# Reading the interface of a minibinder against an MmcQ/YjbR protein

The target is an MmcQ/YjbR family DNA-binding protein from the Terrabacteria group. Its binding site combines exposed backbone, hydrophobic side chains and positively charged residues.

Target sequence: MGVTIDDARAIAATLPRSYEALVRDEVKFRVGQIVYAAFSRDETIMGFGFPREERDALVASDPDKFLMPRPSDIRYRWVCVRLDAIDVDELRELLVDAWRMCVPKKVAAAAESASHGSRRRTRPGGRVDGRGINAETGSTPGHPTRAPRGP

Starting 70-residue minibinder: SIEELGRELLRLLKENDDEALEEAKRIAQEILRLMNGGSSSREYEFPIEDSSVYVEFDENDRVKDLFIYQ

Predicted structure:
């Protein structure tokens, strides 16, 4: 089973300056006035900020999972993914990368330092993640979540 | 012109700070006034450059939200 919008909300809650807005029954994740992630009304598709130069390669790498945006959105730095086709580790990478594109570099660096330096293996009260180690490895191995740009 | 106001609105939203946002709200309100010979749309999209500025208005024709995509 893939991921849900609630999984995305949990990740977004860890991102500085990120907040949720609702526009005509569609959930958006924003920093200030900039939308970095958006969900279809049925919550099966997530659109997210992604470099246009790498978008064609991403979609080609797995066209059952990644989708070109609507024609009206082609001009944006934007791409879509089926939520049922990814796991939480990939969802986190996509959301964090999209968020990084819309915050000042100082904010991103400070957040990554604070998360890394204050990361505790303890999830004592919540579900036993059991995979806290896996979560750490999931965020670092294969640092490029996108295929390298072609020629 | 509405086009000039839309371009300024985009510029201000890209600055993404409190003073720019307040000025952006004033501009969006002016755009509504200039368009409003009877238009009742609560949502408006200004295509500008490689982006669009989206404006939502409440039932009192006051700016409810302003946003752009990446």
């Amino acid at each position: 089973m893939g991921v849900t919008i609630d999984d995305a909300r949990a990740i977004a809650a860890t991102l500085p300056r990120s907040y949720e807005a609702l526009v005509r029954d569609e959930v958006k994740f924003r920093v200030g006035q900039i939308v970095y992630a958006a969900f279809s009304r049925d919550e099966t598709i997530m659109g997210f900020g992604f470099p246009r130069e790498e978008r064609d390669a991403l979609v080609a790498s797995d066209p059952d999972k990644f989708l070109m945006p609507r024609p009206s959105d082609i001009r944006y730095r934007w791409v879509c993914v089926r939520l049922d086709a990814i796991d939480v580790d990939e969802l986190r990478e996509l959301l964090v990368d999209a968020w990084r594109m819309c915050v000042p570099k100082k904010v991103a660096a400070a957040a990554e330092s604070a998360s890394h330096g204050s990361r505790r293996r303890t999830r004592p009260g919540g579900r036993v993640d059991g995979r806290g180690i896996n979560a750490e490895t999931g965020s670092t191995p294969g640092h490029p979540t996108r295929a390298p740009r072609g020629p | 012109s509405i086009e000039e106001l839309g371009r300024e609105l985009l510029r201000l939203l890209k600055e993404n700070d409190d003073e720019a946002l307040e000025e952006a709200k004033r501009i969006a309100q002016e755009i509504l006034r200039l368009m409003n010979g009877g238009s009742s749309s609560r949502e408006y999209e200004f295509p500008i450059e490689d982006s669009s500025v989206y404006v939502e208005f409440d039932e009192n024709d006051r700016v409810k939200d302003l946003f752009i995509y990446q």

Initially, the binder's third strand pairs with the backbone of target Q33 and V35. Its first two strands reach target R75 and Y76, while its helices rest against target Q33.

All structures and outcomes here are computed, and none has been checked by experiment. Each trial mutates the parent sequence, meaning the best design so far.

## Trial 1: N16F+F67P

What happens with phenylalanine in a binder loop and proline in strand 3?

Prediction: N16F+F67P scores far below the parent sequence, with no reliable binding pose. Binder N16 only grazes the target, whereas F67 lies against target V23, R30 and V35. Proline may remove that packing and distort the strand, but neither mutation is tested alone.

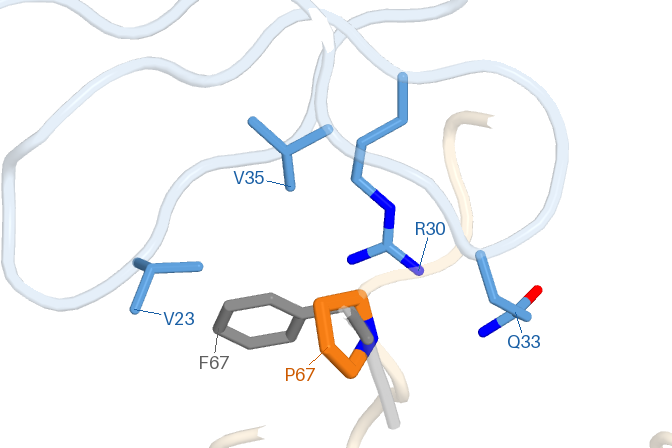
F67P is overlaid on the parent pose near target V23, R30, Q33 and V35, with the old side chain gray, the new one orange and target residues blue. The close-ups each come from a single predicted structure, whose polar contacts are dashed; some don't hold up in repeat predictions, and the text doesn't count them.

## Trial 2: S51G

How does glycine fare in strand 2?

Prediction: S51G scores far below the parent sequence, and its placement is uncertain. Binder S51 only brushes target R75 and Y76, so contacts explain little. Glycine's flexibility may loosen the strand.

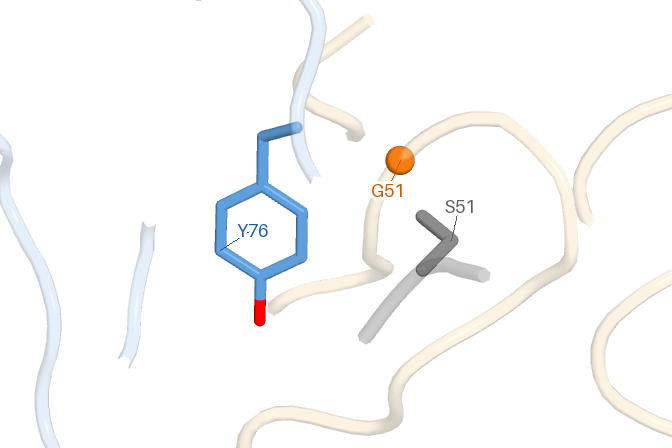
S51G is shown beside target Y76.

## Trial 3: I48V

Does a smaller branched residue in strand 1 matter?

Prediction: I48V scores above the parent sequence and is carried forward. Neither residue makes steady contact with the target, but binder D65 gains a hydrogen bond to target Q33. The effect may come through the binder's internal packing.

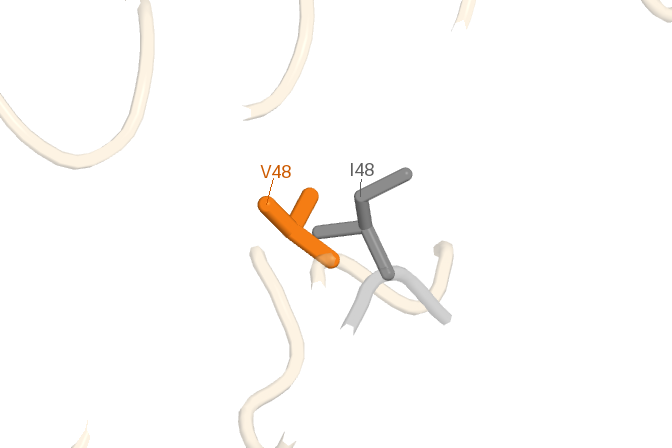
I48V is shown with no target residue close enough to draw.

## Trial 4: I68R

What does arginine do in strand 3?

Prediction: With I68R, the design scores far below the parent sequence. Binder I68 pairs its backbone with target Q33 and V35 and rests against I34; the variant has no dependable pose. A long, charged side chain probably suits this hydrophobic spot poorly.

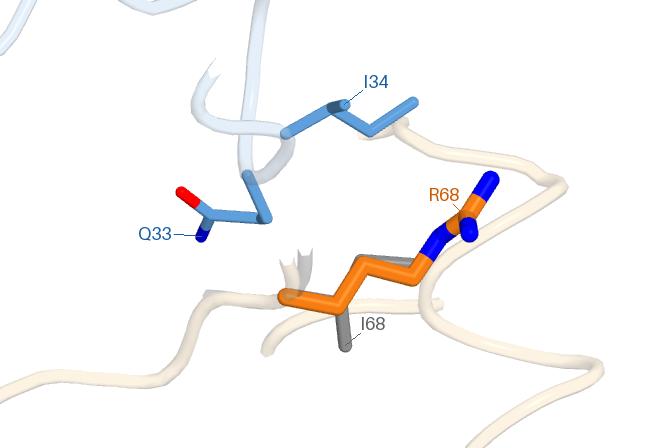
I68R appears with target Q33 and I34.

## Trial 5: V55E

What if a strand 2 valine becomes glutamate?

Prediction: V55E scores far below the parent sequence and cannot be placed reliably. Binder V55 has no stable target contact, so the charge may instead disturb the binder's own fold.

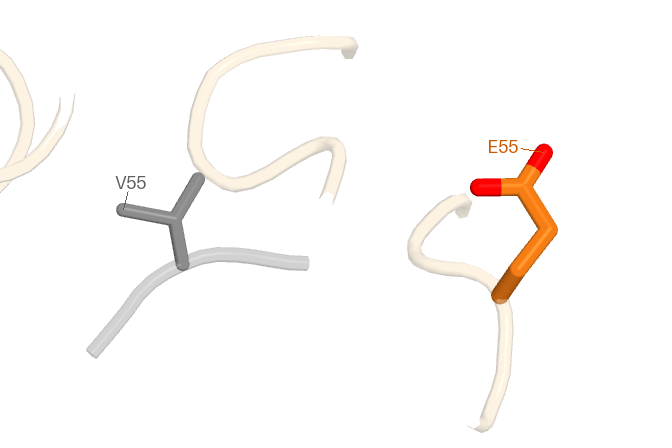
V55E is overlaid on the parent pose, with no target residue nearby.

## Trial 6: V55I

What if that valine becomes isoleucine?

Prediction: V55I scores above the parent sequence and is kept. The position still makes no steady target contact. Binder N16 gains hydrogen bonds to the backbone of target V31 and Q33 and packing against I34, while binder D65 loses its bond to Q33. A larger hydrophobe may adjust how the fold presents its loop.

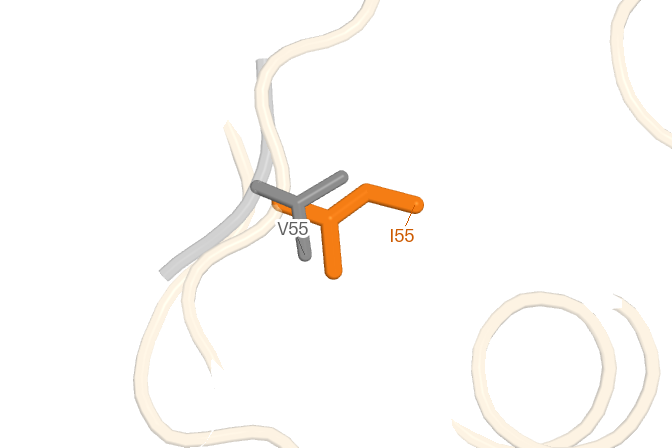
V55I is shown with no target residue within drawing range.

## Trial 7: N16E+Y54Q

How do a loop glutamate and a strand 2 glutamine combine?

Prediction: Together, N16E+Y54Q score far below the parent sequence. Binder E16 trades the asparagine's hydrogen bonds and packing for a salt bridge to target R17. The pose moves, and binder positions 52 and 54 lose their hydrogen bonds to target Y76. Either mutation could be responsible.

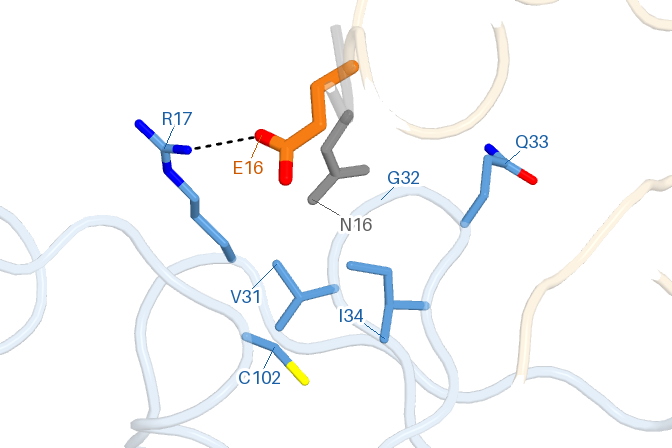
N16E appears among target R17, V31, G32, Q33, I34 and C102.

## Trial 8: L66E

What follows when a strand 3 leucine becomes glutamate?

Prediction: L66E scores below the parent sequence. Its backbone hydrogen bond to target Q33 survives, and the binder even adds contacts with target G32 and P144. The contacts do not explain the drop; leucine may support the fold.

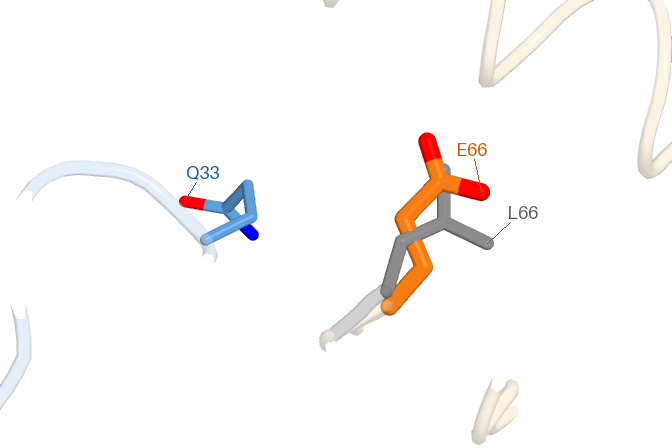
L66E is shown near target Q33, with the old binder overlaid on the new pose.

## Trial 9: L66H

How does histidine do in the same place?

Prediction: L66H scores far below the parent sequence, without a trustworthy pose. Binder L66 bonds to target Q33 through its backbone, which histidine could also supply. Both replacements therefore suggest a structural role for the leucine side chain.

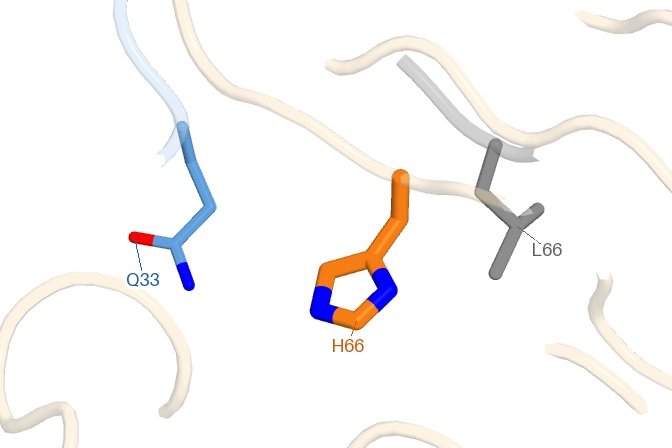
L66H appears beside target Q33.

## Trial 10: Y54H

What comes of exchanging tyrosine for histidine in strand 2?

Prediction: Y54H scores above the parent sequence and is retained. The hydrogen bond to target Y76 disappears, as do binder N16's bond to target V31 and packing on I34. These losses leave the gain unexplained, but suggest that the tyrosine's bond is dispensable.

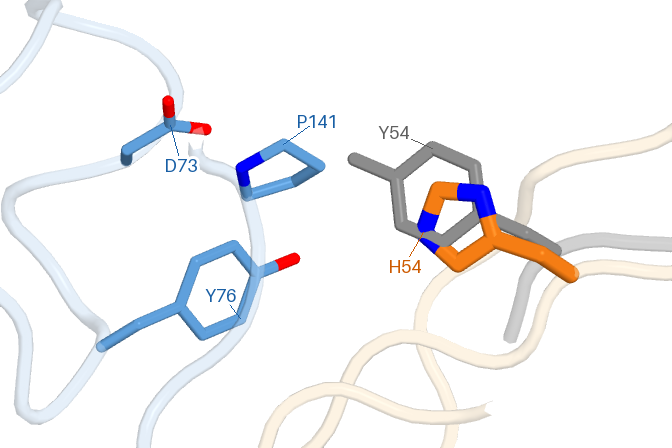
Y54H is shown with target D73, Y76 and P141.

## Trial 11: N16Y+D61N

What do tyrosine and asparagine bring to the binder's loops?

Prediction: N16Y+D61N scores above the parent sequence, and both mutations carry forward. Where binder N16 only skims the surface, Y16 lies against target R17, V31 and G32. Binder D50 also gains packing against target R52, while position 61 has no steady contact before or after. The broad ring plausibly helps, though the pair shares the credit.

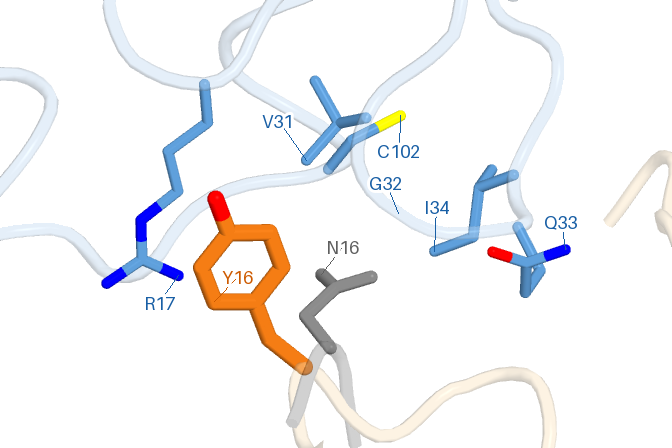
N16Y appears among target R17, V31, G32, Q33, I34 and C102.

## Trial 12: Y16M

How does methionine compare with that loop tyrosine?

Prediction: Y16M scores below the parent sequence. Binder M16 still touches target V31 but exchanges R17 and G32 for I34 and C102. A flat ring may fit against arginine and glycine better than a flexible chain does.

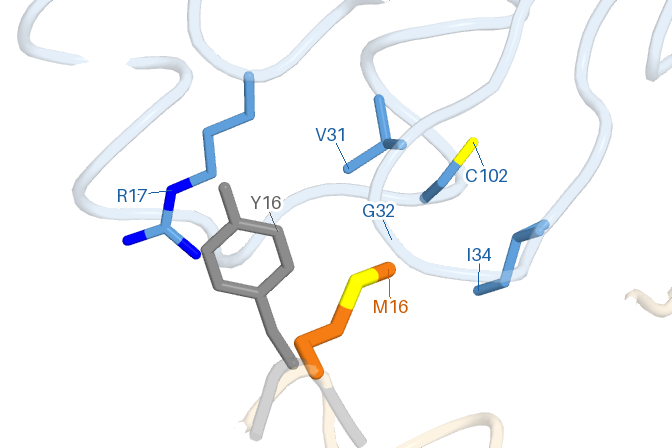
Y16M is shown with target R17, V31, G32, I34 and C102.

## Trial 13: Y16N+Y69F

What if the loop asparagine returns and a strand 3 tyrosine becomes phenylalanine?

Prediction: The Y16N+Y69F variant scores below the parent sequence. In an altered pose, binder N16 makes only glancing contact. Binder F69 retains target V35 and W78 but loses Y76 and, lacking a hydroxyl, the hydrogen bond to K28. The two mutations' effects cannot be separated.

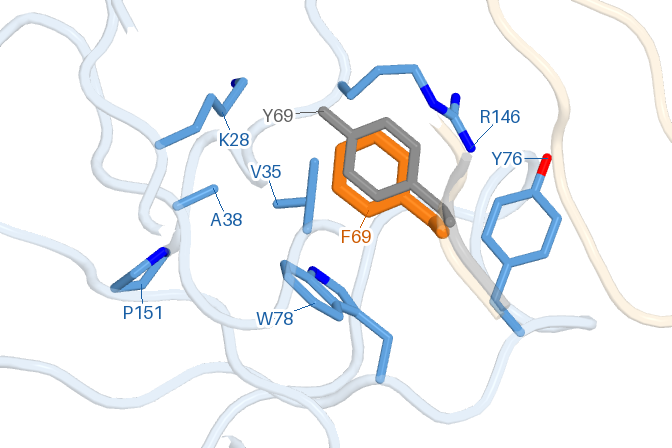
Y69F appears with target residues including K28, V35, Y76 and W78.

## Trial 14: Y69K

How does lysine fare at binder position 69?

Prediction: Y69K scores level with the parent sequence and is not adopted. In a shifted pose, lysine keeps target W78 and replaces the K28, V35 and Y76 contacts with a salt bridge to D73. Nearby target R70 and binder D50's lost salt bridge to target R52 may offset that gain.

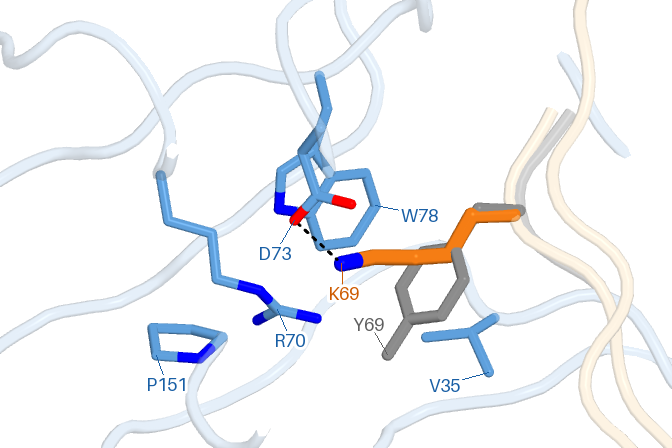
Y69K is shown near target V35, R70, D73 and W78, with the old binder overlaid on the new pose.

## Trial 15: F67Q

What happens when the strand 3 phenylalanine becomes glutamine?

Prediction: F67Q scores about even with the parent sequence, so phenylalanine stays. The binder repositions, and Q67 loses target V23, keeps V35, and both touches and hydrogen-bonds to R30. That polar contact may compensate for the missing ring.

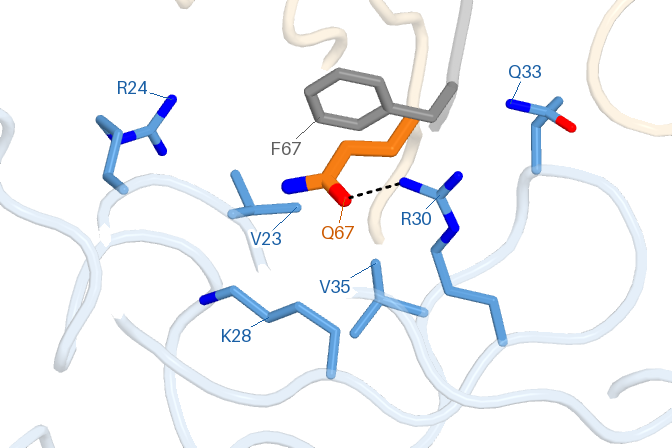
F67Q appears with target residues including V23, R30 and V35.

## Trial 16: E43N+I68V

How do asparagine in strand 1 and valine in strand 3 combine?

Prediction: E43N+I68V scores much like the parent sequence, which remains in place. Binder position 43 swaps a salt bridge with target R24 for a hydrogen bond. Binder V68 loses packing on target I34, yet backbone pairing with Q33 and V35 survives a change of pose, perhaps explaining the tolerance.

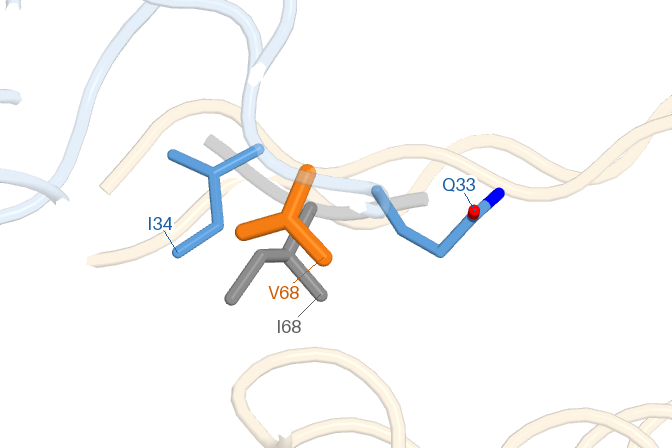
I68V is shown beside target Q33 and I34.

## Trial 17: E45L+I68H

What about leucine in strand 1 with histidine in strand 3?

Prediction: E45L+I68H scores far below the parent sequence and yields no reliable pose. Replacing binder E45 should relieve repulsion from target D73, while histidine may disturb the strand pairing beside target I34. That reading agrees with I68R, but E45L could also contribute.

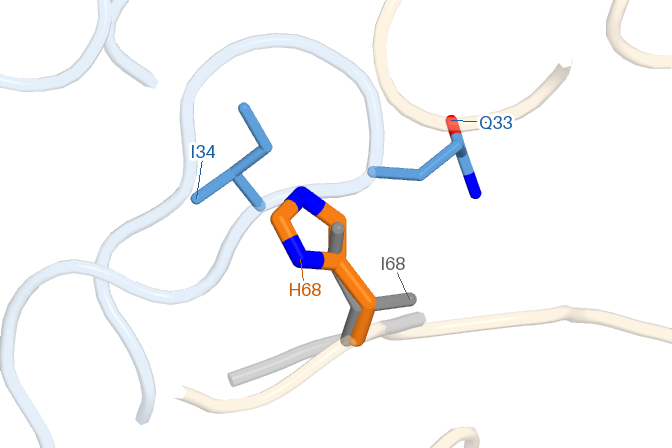
I68H is overlaid on the parent pose near target Q33 and I34.

## Trial 18: E56Q

Does removing a charge from strand 2 matter?

Prediction: E56Q scores on a par with the parent sequence and is not kept. Binder E56 brushes target V23 and R24, and Q56 only V23, suggesting a peripheral role. The pose shifts and binder Q70 loses its backbone bond to target R77, at no evident cost.

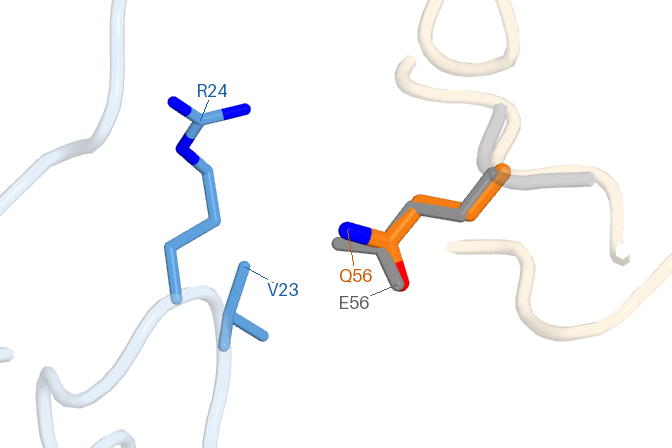
E56Q appears with target V23 and R24.

## The resulting design: N16Y+I48V+Y54H+V55I+D61N

The best design comes from trial 11. It scores far above the start and has a confidently predicted interface.

Final sequence: SIEELGRELLRLLKEYDDEALEEAKRIAQEILRLMNGGSSSREYEFPVEDSSVHIEFDENNRVKDLFIYQ

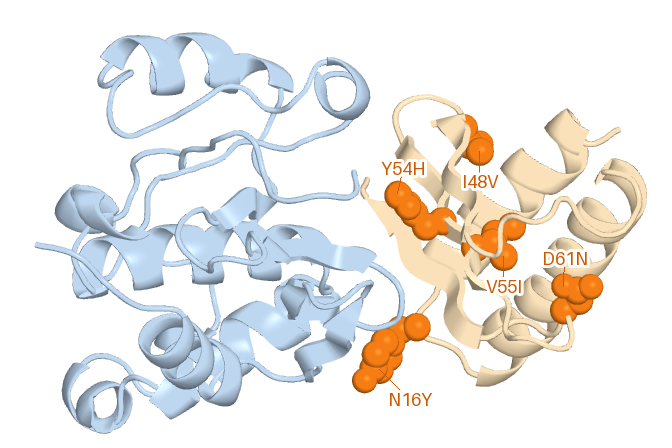
The whole complex shows the target in pale blue, the binder in pale orange and the side chains changed from the start as orange spheres.

## What this target wants from a binder

The predictions favor a binder strand that pairs with the backbone of target Q33 and V35. Along it, they favor leucine at 66 and a branched hydrophobe at 68, beside target I34. Binder F67 and Y69 cover target V23, V35, Y76 and W78, although glutamine at 67 or lysine at 69 does about as well with different polar contacts.

Around this strand, the favored design places binder Y16 against target R17, V31 and G32. Acidic binder residues E43, D50 and D65 meet target R24, R52 and R30, respectively. Positions without steady target contact matter too, with valine preferred at 48, histidine at 54 and isoleucine at 55.

The predictions disfavor glycine at binder position 51, glutamate at 55, glutamate or histidine at 66, and arginine at 68. Proline at 67 and histidine at 68 are also suspect, though each is seen only alongside another mutation.